# Side chains at a minibinder interface with a barstar family protein

The target was a barstar family protein from Bradyrhizobium.

Target sequence: MTSKAALLATLAAQLGLPDYFGNTWDAFEECIRDLSWLPHGPVFVAHADVPLISDVSNAMTYVAILNDAVCKMSRSADHPLSVAFPPQYRDQVMWLLRADHARRT

Starting binder sequence: SKSVEEIAKEGAKKIKNMSDSDKLNKAVMIALSENPDAIEKAKKAVAKMLELAGFKDKKRLKQIKKGDIPLVKIGKTKGDDLFTLNSQ

The predicted pose of the binder on its target:
């Protein structure tokens, strides 16, 4: 997935996000931390690679939003969230999380 | 590559003594690890695995058998294992 707009459109379609979803990081963050419109049960987001690799700032933001949502939703009985990546990208995903944290401090 | 039946039987043994919530979470993880590129096969494996493991919530099991699991796949994988983000 090579653009923010294409990534967010794909997520919106597959998660059934509301029609007023504005395709912004703030809107996505609010939605992925809620999930209340979905049937009870886990929500799983699996990736073939690390999205938005050509724009590292957006890649950091995306992965950080997902990581924070996993943390929050792990306490939820209704919609626990699992986010997965292929193992060859483990170091890259972990780097993105560390880099996002560093730029916010 | 394991069949839906093989995945379900093996997974059910691993989750048999868990709560319904833990059974569902673990079943999804097992099925996706075995079928990262075949979402519909993974959903079928989850449904059968929960049935064999004695999932108590029959209404939810019926929804899961219809494929009503919110499962998103971004891009196409080559069938390799997946790692998941930890909440730590």
């Amino acid at each position: 997935m090579t653009s923010k707009a294409a990534l967010l459109a794909t997520l919106a379609a597959q998660l059934g996000l509301p029609d007023y979803f504005g395709n912004t990081w703030d809107a996505f963050e609010e939605c992925i931390r809620d999930l209340s419109w979905l049937p009870h049960g886990p929500v799983f987001v699996a990736h073939a690679d690390v999205p938005l690799i050509s724009d590292v700032s957006n890649a950091m933001t995306y992965v950080a939003i997902l990581n924070d949502a996993v943390c929050k939703m792990s306490r939820s009985a209704d919609h626990p969230l699992s986010v997965a990546f292929p193992p060859q990208y483990r170091d890259q995903v972990m780097w993105l999380l560390r880099a996002d944290h560093a730029r916010r401090t | 590559s394991k069949s839906v039946e093989e995945i379900a039987k093996e997974g059910a043994k691993k989750i048999k003594n868990m709560s319904d919530s833990d059974k569902l979470n673990k079943a999804v993880m097992i099925a996706l690890s075995e079928n990262p590129d075949a979402i519909e096969k993974a959903k079928k494996a989850v449904a059968k695995m929960l049935e064999l493991a004695g999932f108590k919530d029959k209404k939810r099991l019926k929804q899961i058998k219809k494929g009503d699991i919110p499962l998103v796949k971004i891009g196409k994988t080559k069938g390799d294992d997946l790692f998941t983000l930890n909440s730590q």

All structures and binding outcomes here were predicted by computation, not measured.

## The binder's helices, strand and tail loop

Trial 1 made L52N in binder helix 3, where the leucine had no lasting contact with the target. With this mutation, predicted affinity was about unchanged, and the starting design remained the reference, the best design so far. The variant could not be placed reliably, but the result suited a position outside the interface.

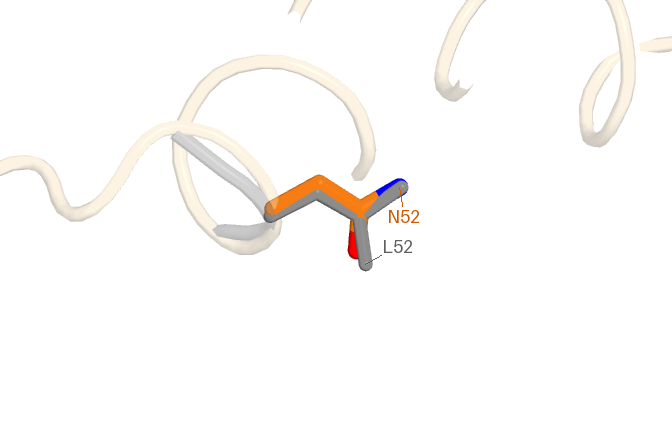
L52N overlaid on the earlier pose, with the old side chain gray and the new one orange; target residues, blue in close-ups, are too distant to appear. In every panel, a dashed line is a polar contact in that particular model; some don't hold up in repeat predictions, and the text doesn't count them.

Trial 2 combined R60F, L71N and F83M. Binder R60 had touched target H40, L71 had touched target F44, and F83, in the tail loop, had nestled among target F85, P86, P87, R90 and V93. In the model, the set appeared to impair binding. Its pose was uncertain, and although losing the aromatic ring may have mattered, no single mutation could be blamed.

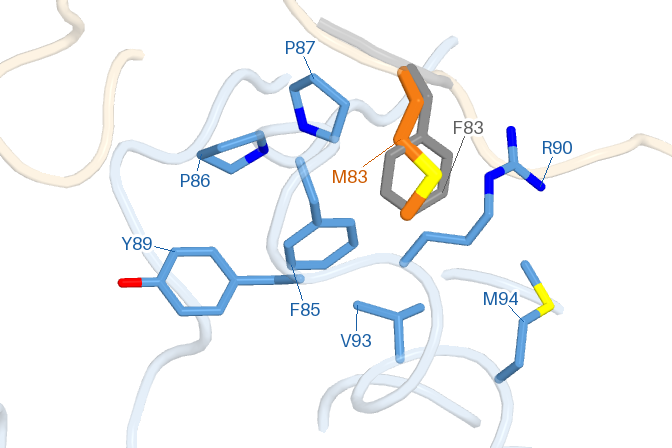
F83M with target F85, P86, P87, Y89, R90 and V93.

Trial 3 made V72I, K76N and L85N. The binder's strand residue V72 had rested on target Q14, L15 and V45, K76 had grazed target A48, and L85 had lain against target L66, N67, V83 and F85. The set was predicted to underperform the reference. No dependable pose emerged, though polar asparagine may have suited the largely nonpolar site of binder L85 poorly.

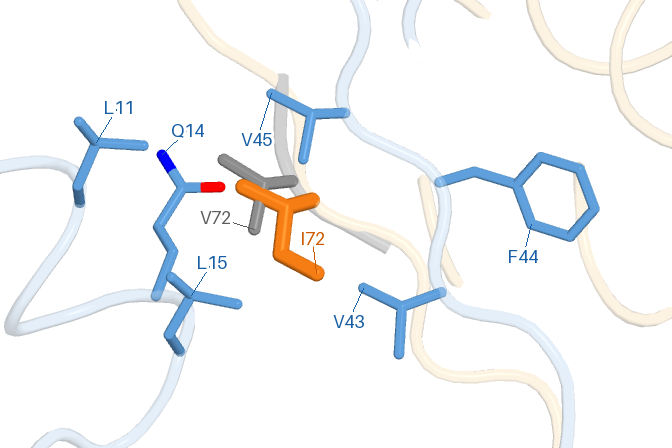
V72I with target L11, Q14, L15 and V43 to V45.

Trial 4 introduced L24F, R60K and L71N at residues that had touched target P42, H40 and F44, respectively. Once these were in the sequence, predicted affinity was lower. The geometry was unresolved. L71N, shared with trial 2, was a suspect but was never tested alone.

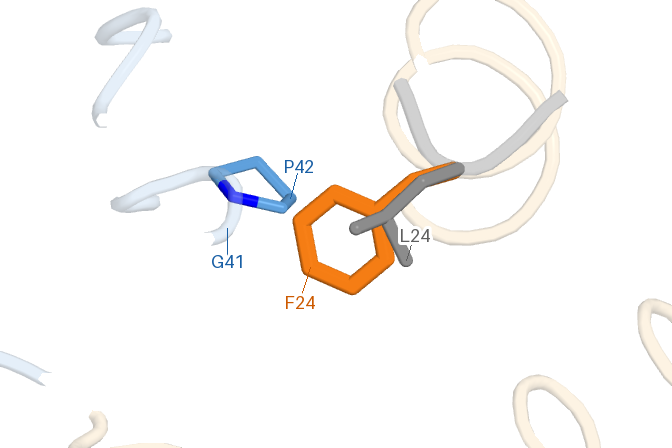
L24F overlaid on the earlier pose, with target G41 and P42.

Trial 5 combined M29Y, I39K and K73S. Binder M29 in helix 2 and I39 in helix 3 had lacked stable target contacts, while the backbone of K73 had hydrogen-bonded to target Q14. As modeled, the set greatly enhanced binding, and it became the reference. Y29 now lay against target A46, K39 hydrogen-bonded to target Q14, and S73 kept the backbone bond. Binder N25 also gained a hydrogen bond to target S82, while binder L71 left target F44. Closer engagement of the helices probably helped, though the credit could not yet be divided.

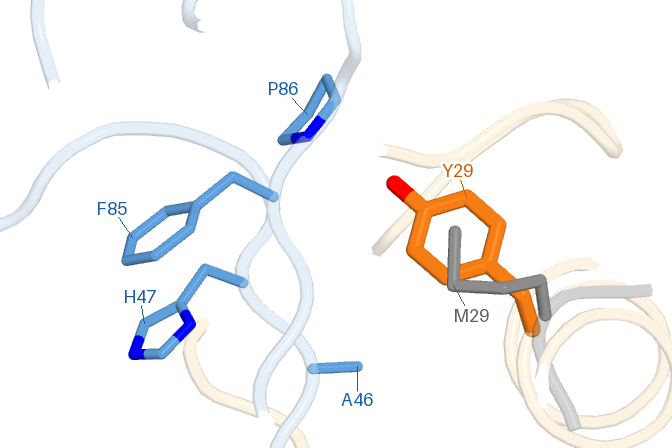
M29Y, with the old binder overlaid on the new pose, beside target A46, H47, F85 and P86.

## The tail loop and neighboring helix 2

Trial 6 made L82M at a tail residue that had rested on target A84. The variant was predicted to fall far short of the reference. Methionine reached target F85 and P86 as well, but binder N25 lost target F44 and binder T77 lost target H47. The longer side chain may have gained its contacts by displacing other parts of the binder.

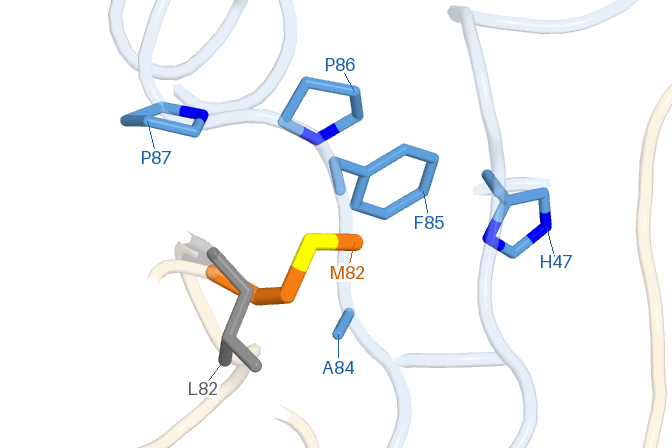
L82M with target H47 and A84 to P87.

Trial 7 made Y29L, replacing the tyrosine that lay on target A46. With leucine there, predicted affinity was much lower. L29 only brushed target A84. Since the original methionine had also failed to hold a contact, this position probably needed the reach and flat face of an aromatic ring.

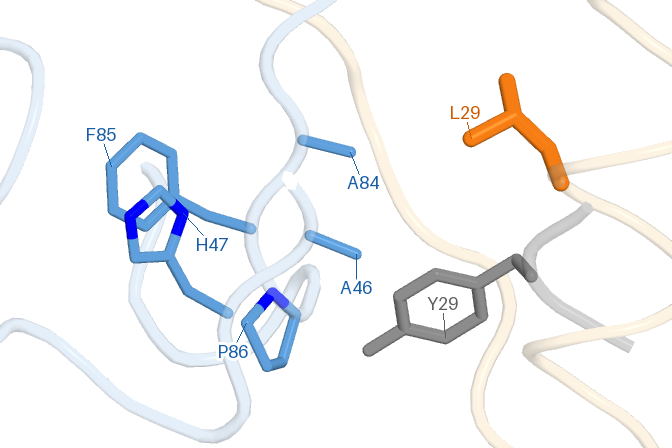
Y29L with target A46, H47 and A84 to P86.

Trial 8 made L85K, at the leucine seated against target L66, N67, V83 and F85. The mutation appeared to impair modeled binding severely. Lysine preserved the backbone hydrogen bond with target V83 but lost all the packing. This mostly hydrophobic site likely disfavored a charged or polar group, consistent with the set containing L85N.

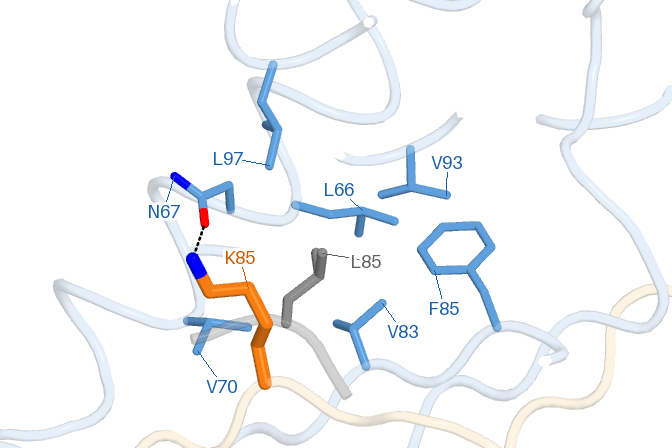
L85K with target L66, N67, V70, V83 and F85.

Trial 9 made S87N near the binder's end, where the reference serine had no persistent target partner. The variant roughly matched the reference in the prediction. Asparagine touched target V70 and S74 and hydrogen-bonded to the latter. A bond on a flexible tail may have repaid little more than the cost of ordering the tail and shedding water.

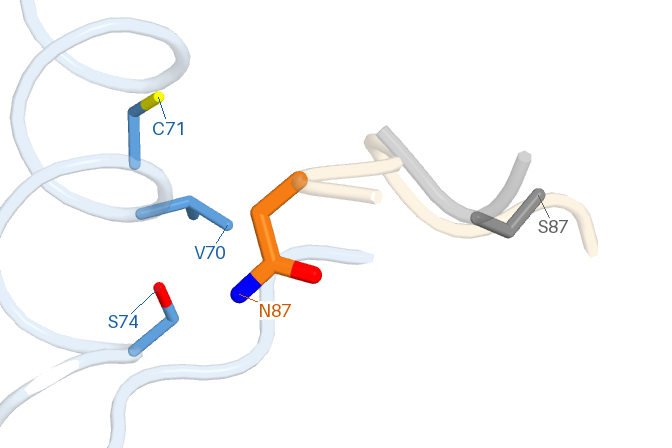
S87N, with the old binder overlaid on the new pose, beside target V70, C71 and S74.

## The strand, its flanking loops and the adjoining helices

Trial 10 made I74M in the strand. Isoleucine had contacted target M1, L7, L11 and H47, while its backbone paired with target A46 and A48. With methionine in place, expected affinity was essentially the same. The pairing survived, and the side chain met target T10, L11 and H47, suggesting that either hydrophobic shape could serve.

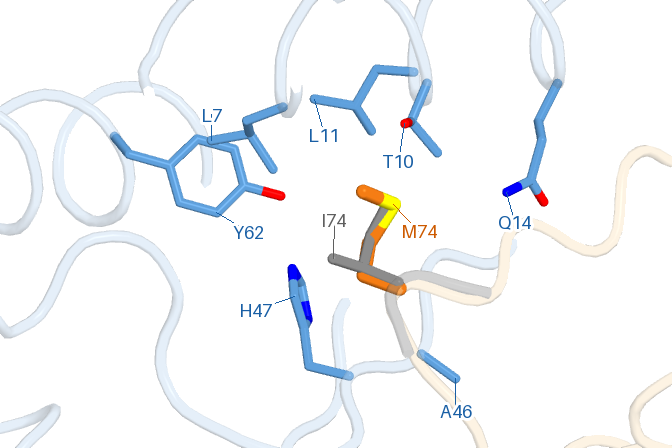
I74M with target L7, T10, L11, A46 and H47.

Trial 11 made D68G in the loop before the strand, where aspartate had leaned on target P39. Modeling indicated weaker binding. Glycine kept no regular target contact, and its flexibility may also have loosened the approach to the strand.

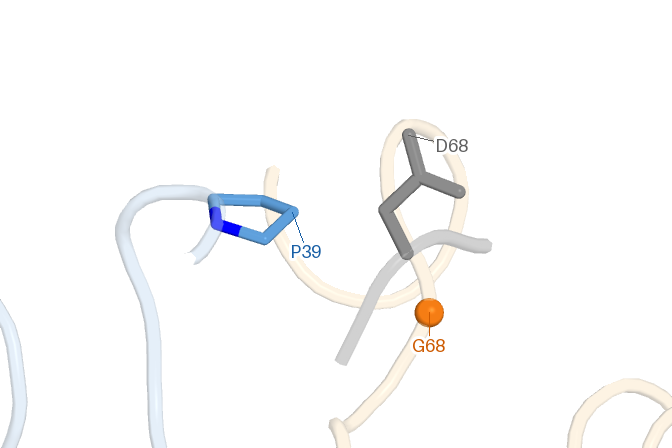
D68G with target P39.

Trial 12 made L24F alone, at the helix 2 residue touching target P42. It was predicted to outperform the reference and was carried forward. Phenylalanine spanned target P42 and F44, and binder Y29 also reached that F44. This aromatic cluster apparently outweighed a loss at binder P70, which gave up its contact with target V43 and its backbone bond to target F44. The setback in trial 4 therefore probably came from the accompanying mutations or the earlier background.

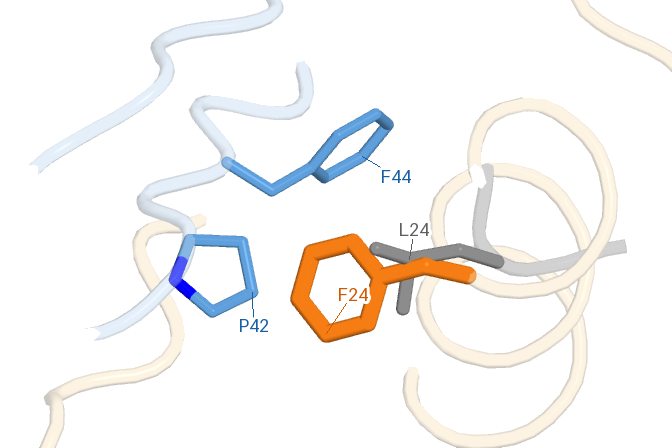
L24F with target P42 and F44.

Trial 13 combined G75Y, K76N and S87A. Binder G75 and K76, just past the strand, had only skimmed target A48, and S87 had no regular partner. With all three present, predicted affinity fell sharply. No trustworthy pose was available to explain this. The loop may have needed glycine's small size or backbone freedom, but K76N, also present in trial 3, could have contributed.

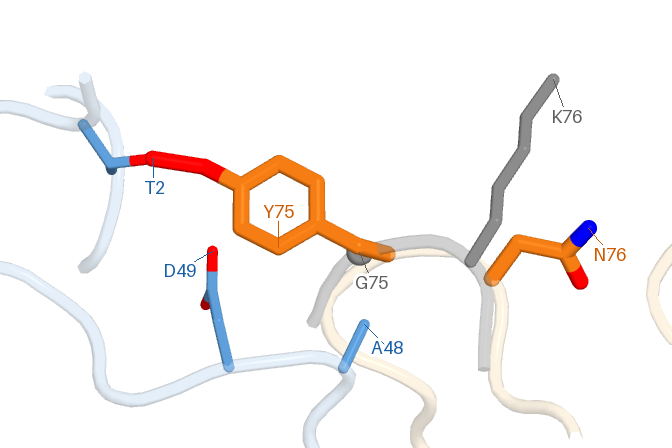
G75Y and K76N with target T2, A48 and D49.

Trial 14 made D68L, again at the aspartate beside target P39. In the model, binding appeared greatly impaired. Leucine still touched that proline and binder P70 regained its backbone bond, but binder Y29 lost target F44 and A46. Taken with D68G, this suggested that contact alone was insufficient and that aspartate's charge or shape helped position the binder.

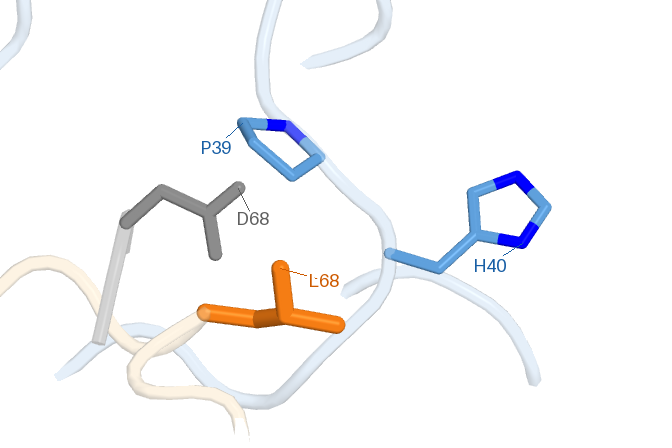
D68L with target P39 and H40.

Trial 15 made V28P in helix 2, where valine had rested on target F44. The variant was computed to trail the reference by a wide margin. Proline kept the contact, but binder F24 and N25 both lost target F44, and binder Y29 replaced N25 in bonding to target S82. Lacking an amide hydrogen, proline probably distorted the helix.

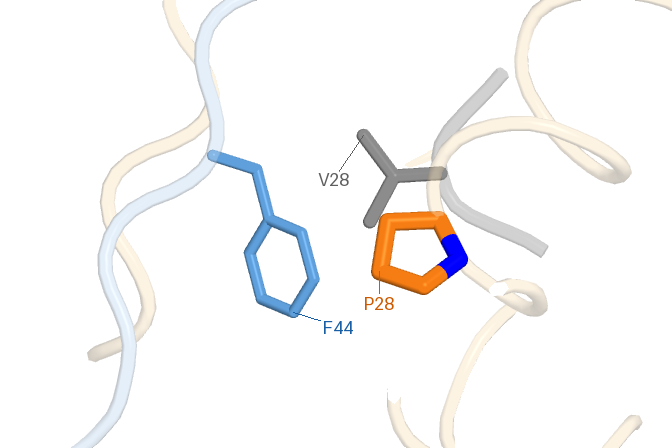
V28P with target F44.

Trial 16 combined I64F, D68E and S73T. Binder I64 in helix 4 had touched target P42, D68 had touched target P39, and the S73 backbone had bonded to target Q14. Once these mutations were in, expected affinity was far lower. F64 and T73 kept their contacts, but E68 lost its partner, and binder Q63 came away from target H40 and G41. This fitted a preference for aspartate at 68 without isolating it.

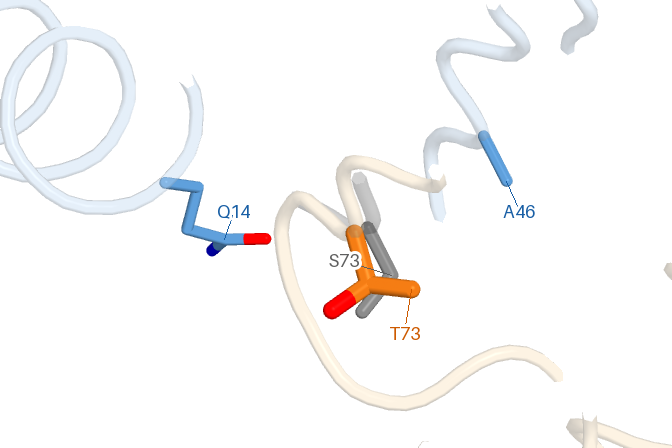
S73T with target Q14 and A46.

Trial 17 made P70T at the start of the strand, where proline touched target L38. The mutation appeared to enhance modeled binding, and the variant became the reference. Threonine lay against target L38 and V43 and formed backbone hydrogen bonds with target P42 and F44. Farther off, binder F83 gained target P86 and Y89, although binder N25 lost its bond to target S82. Replacing proline supplied an amide hydrogen, which likely extended the strand pairing.

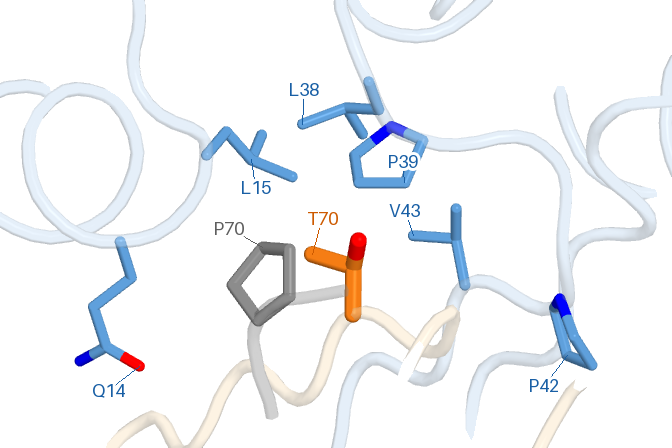
P70T with target L38, P39, P42 and V43.

## The whole interface

The best design carried L24F, M29Y, I39K, P70T and K73S. It was predicted to bind far better than the starting design, with a confidently modeled interface.

Final binder sequence: SKSVEEIAKEGAKKIKNMSDSDKFNKAVYIALSENPDAKEKAKKAVAKMLELAGFKDKKRLKQIKKGDITLVSIGKTKGDDLFTLNSQ

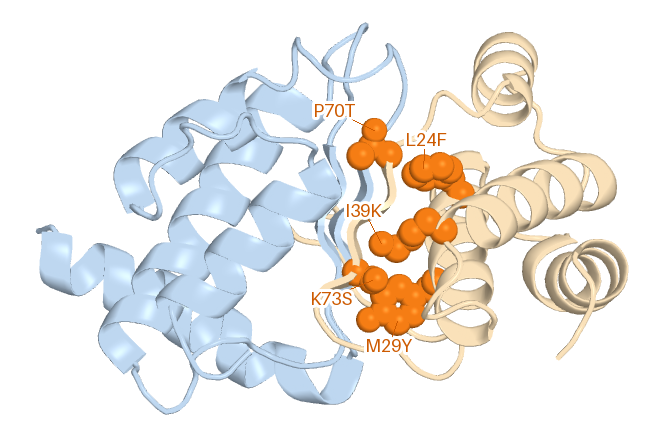
The final complex, with the target pale blue, the binder pale orange and the side chains that differ from the start as orange spheres.

The predictions favored a binder strand paired with the target backbone from P42 to A48, with threonine at binder position 70, a nonpolar residue such as valine at 72, and isoleucine or methionine at 74. Beside it, they favored an intact helix 2, with aromatic residues at 24 and 29 joining V28 over target P42, F44 and A46. Binder K39 and S73 bonded to target Q14, though their separate worth was untested. In the binder's loops, the preferred residues were aspartate at 68 and leucine at 82 and 85, with F83 making broad contacts and position 87 accepting serine or asparagine.

The predictions argued against proline at binder position 28, leucine at 29, glycine or leucine at 68, methionine at 82 and lysine at 85. Several of these kept or even added local contacts while others were lost farther away, so each side chain had to be judged by its effect on the whole interface.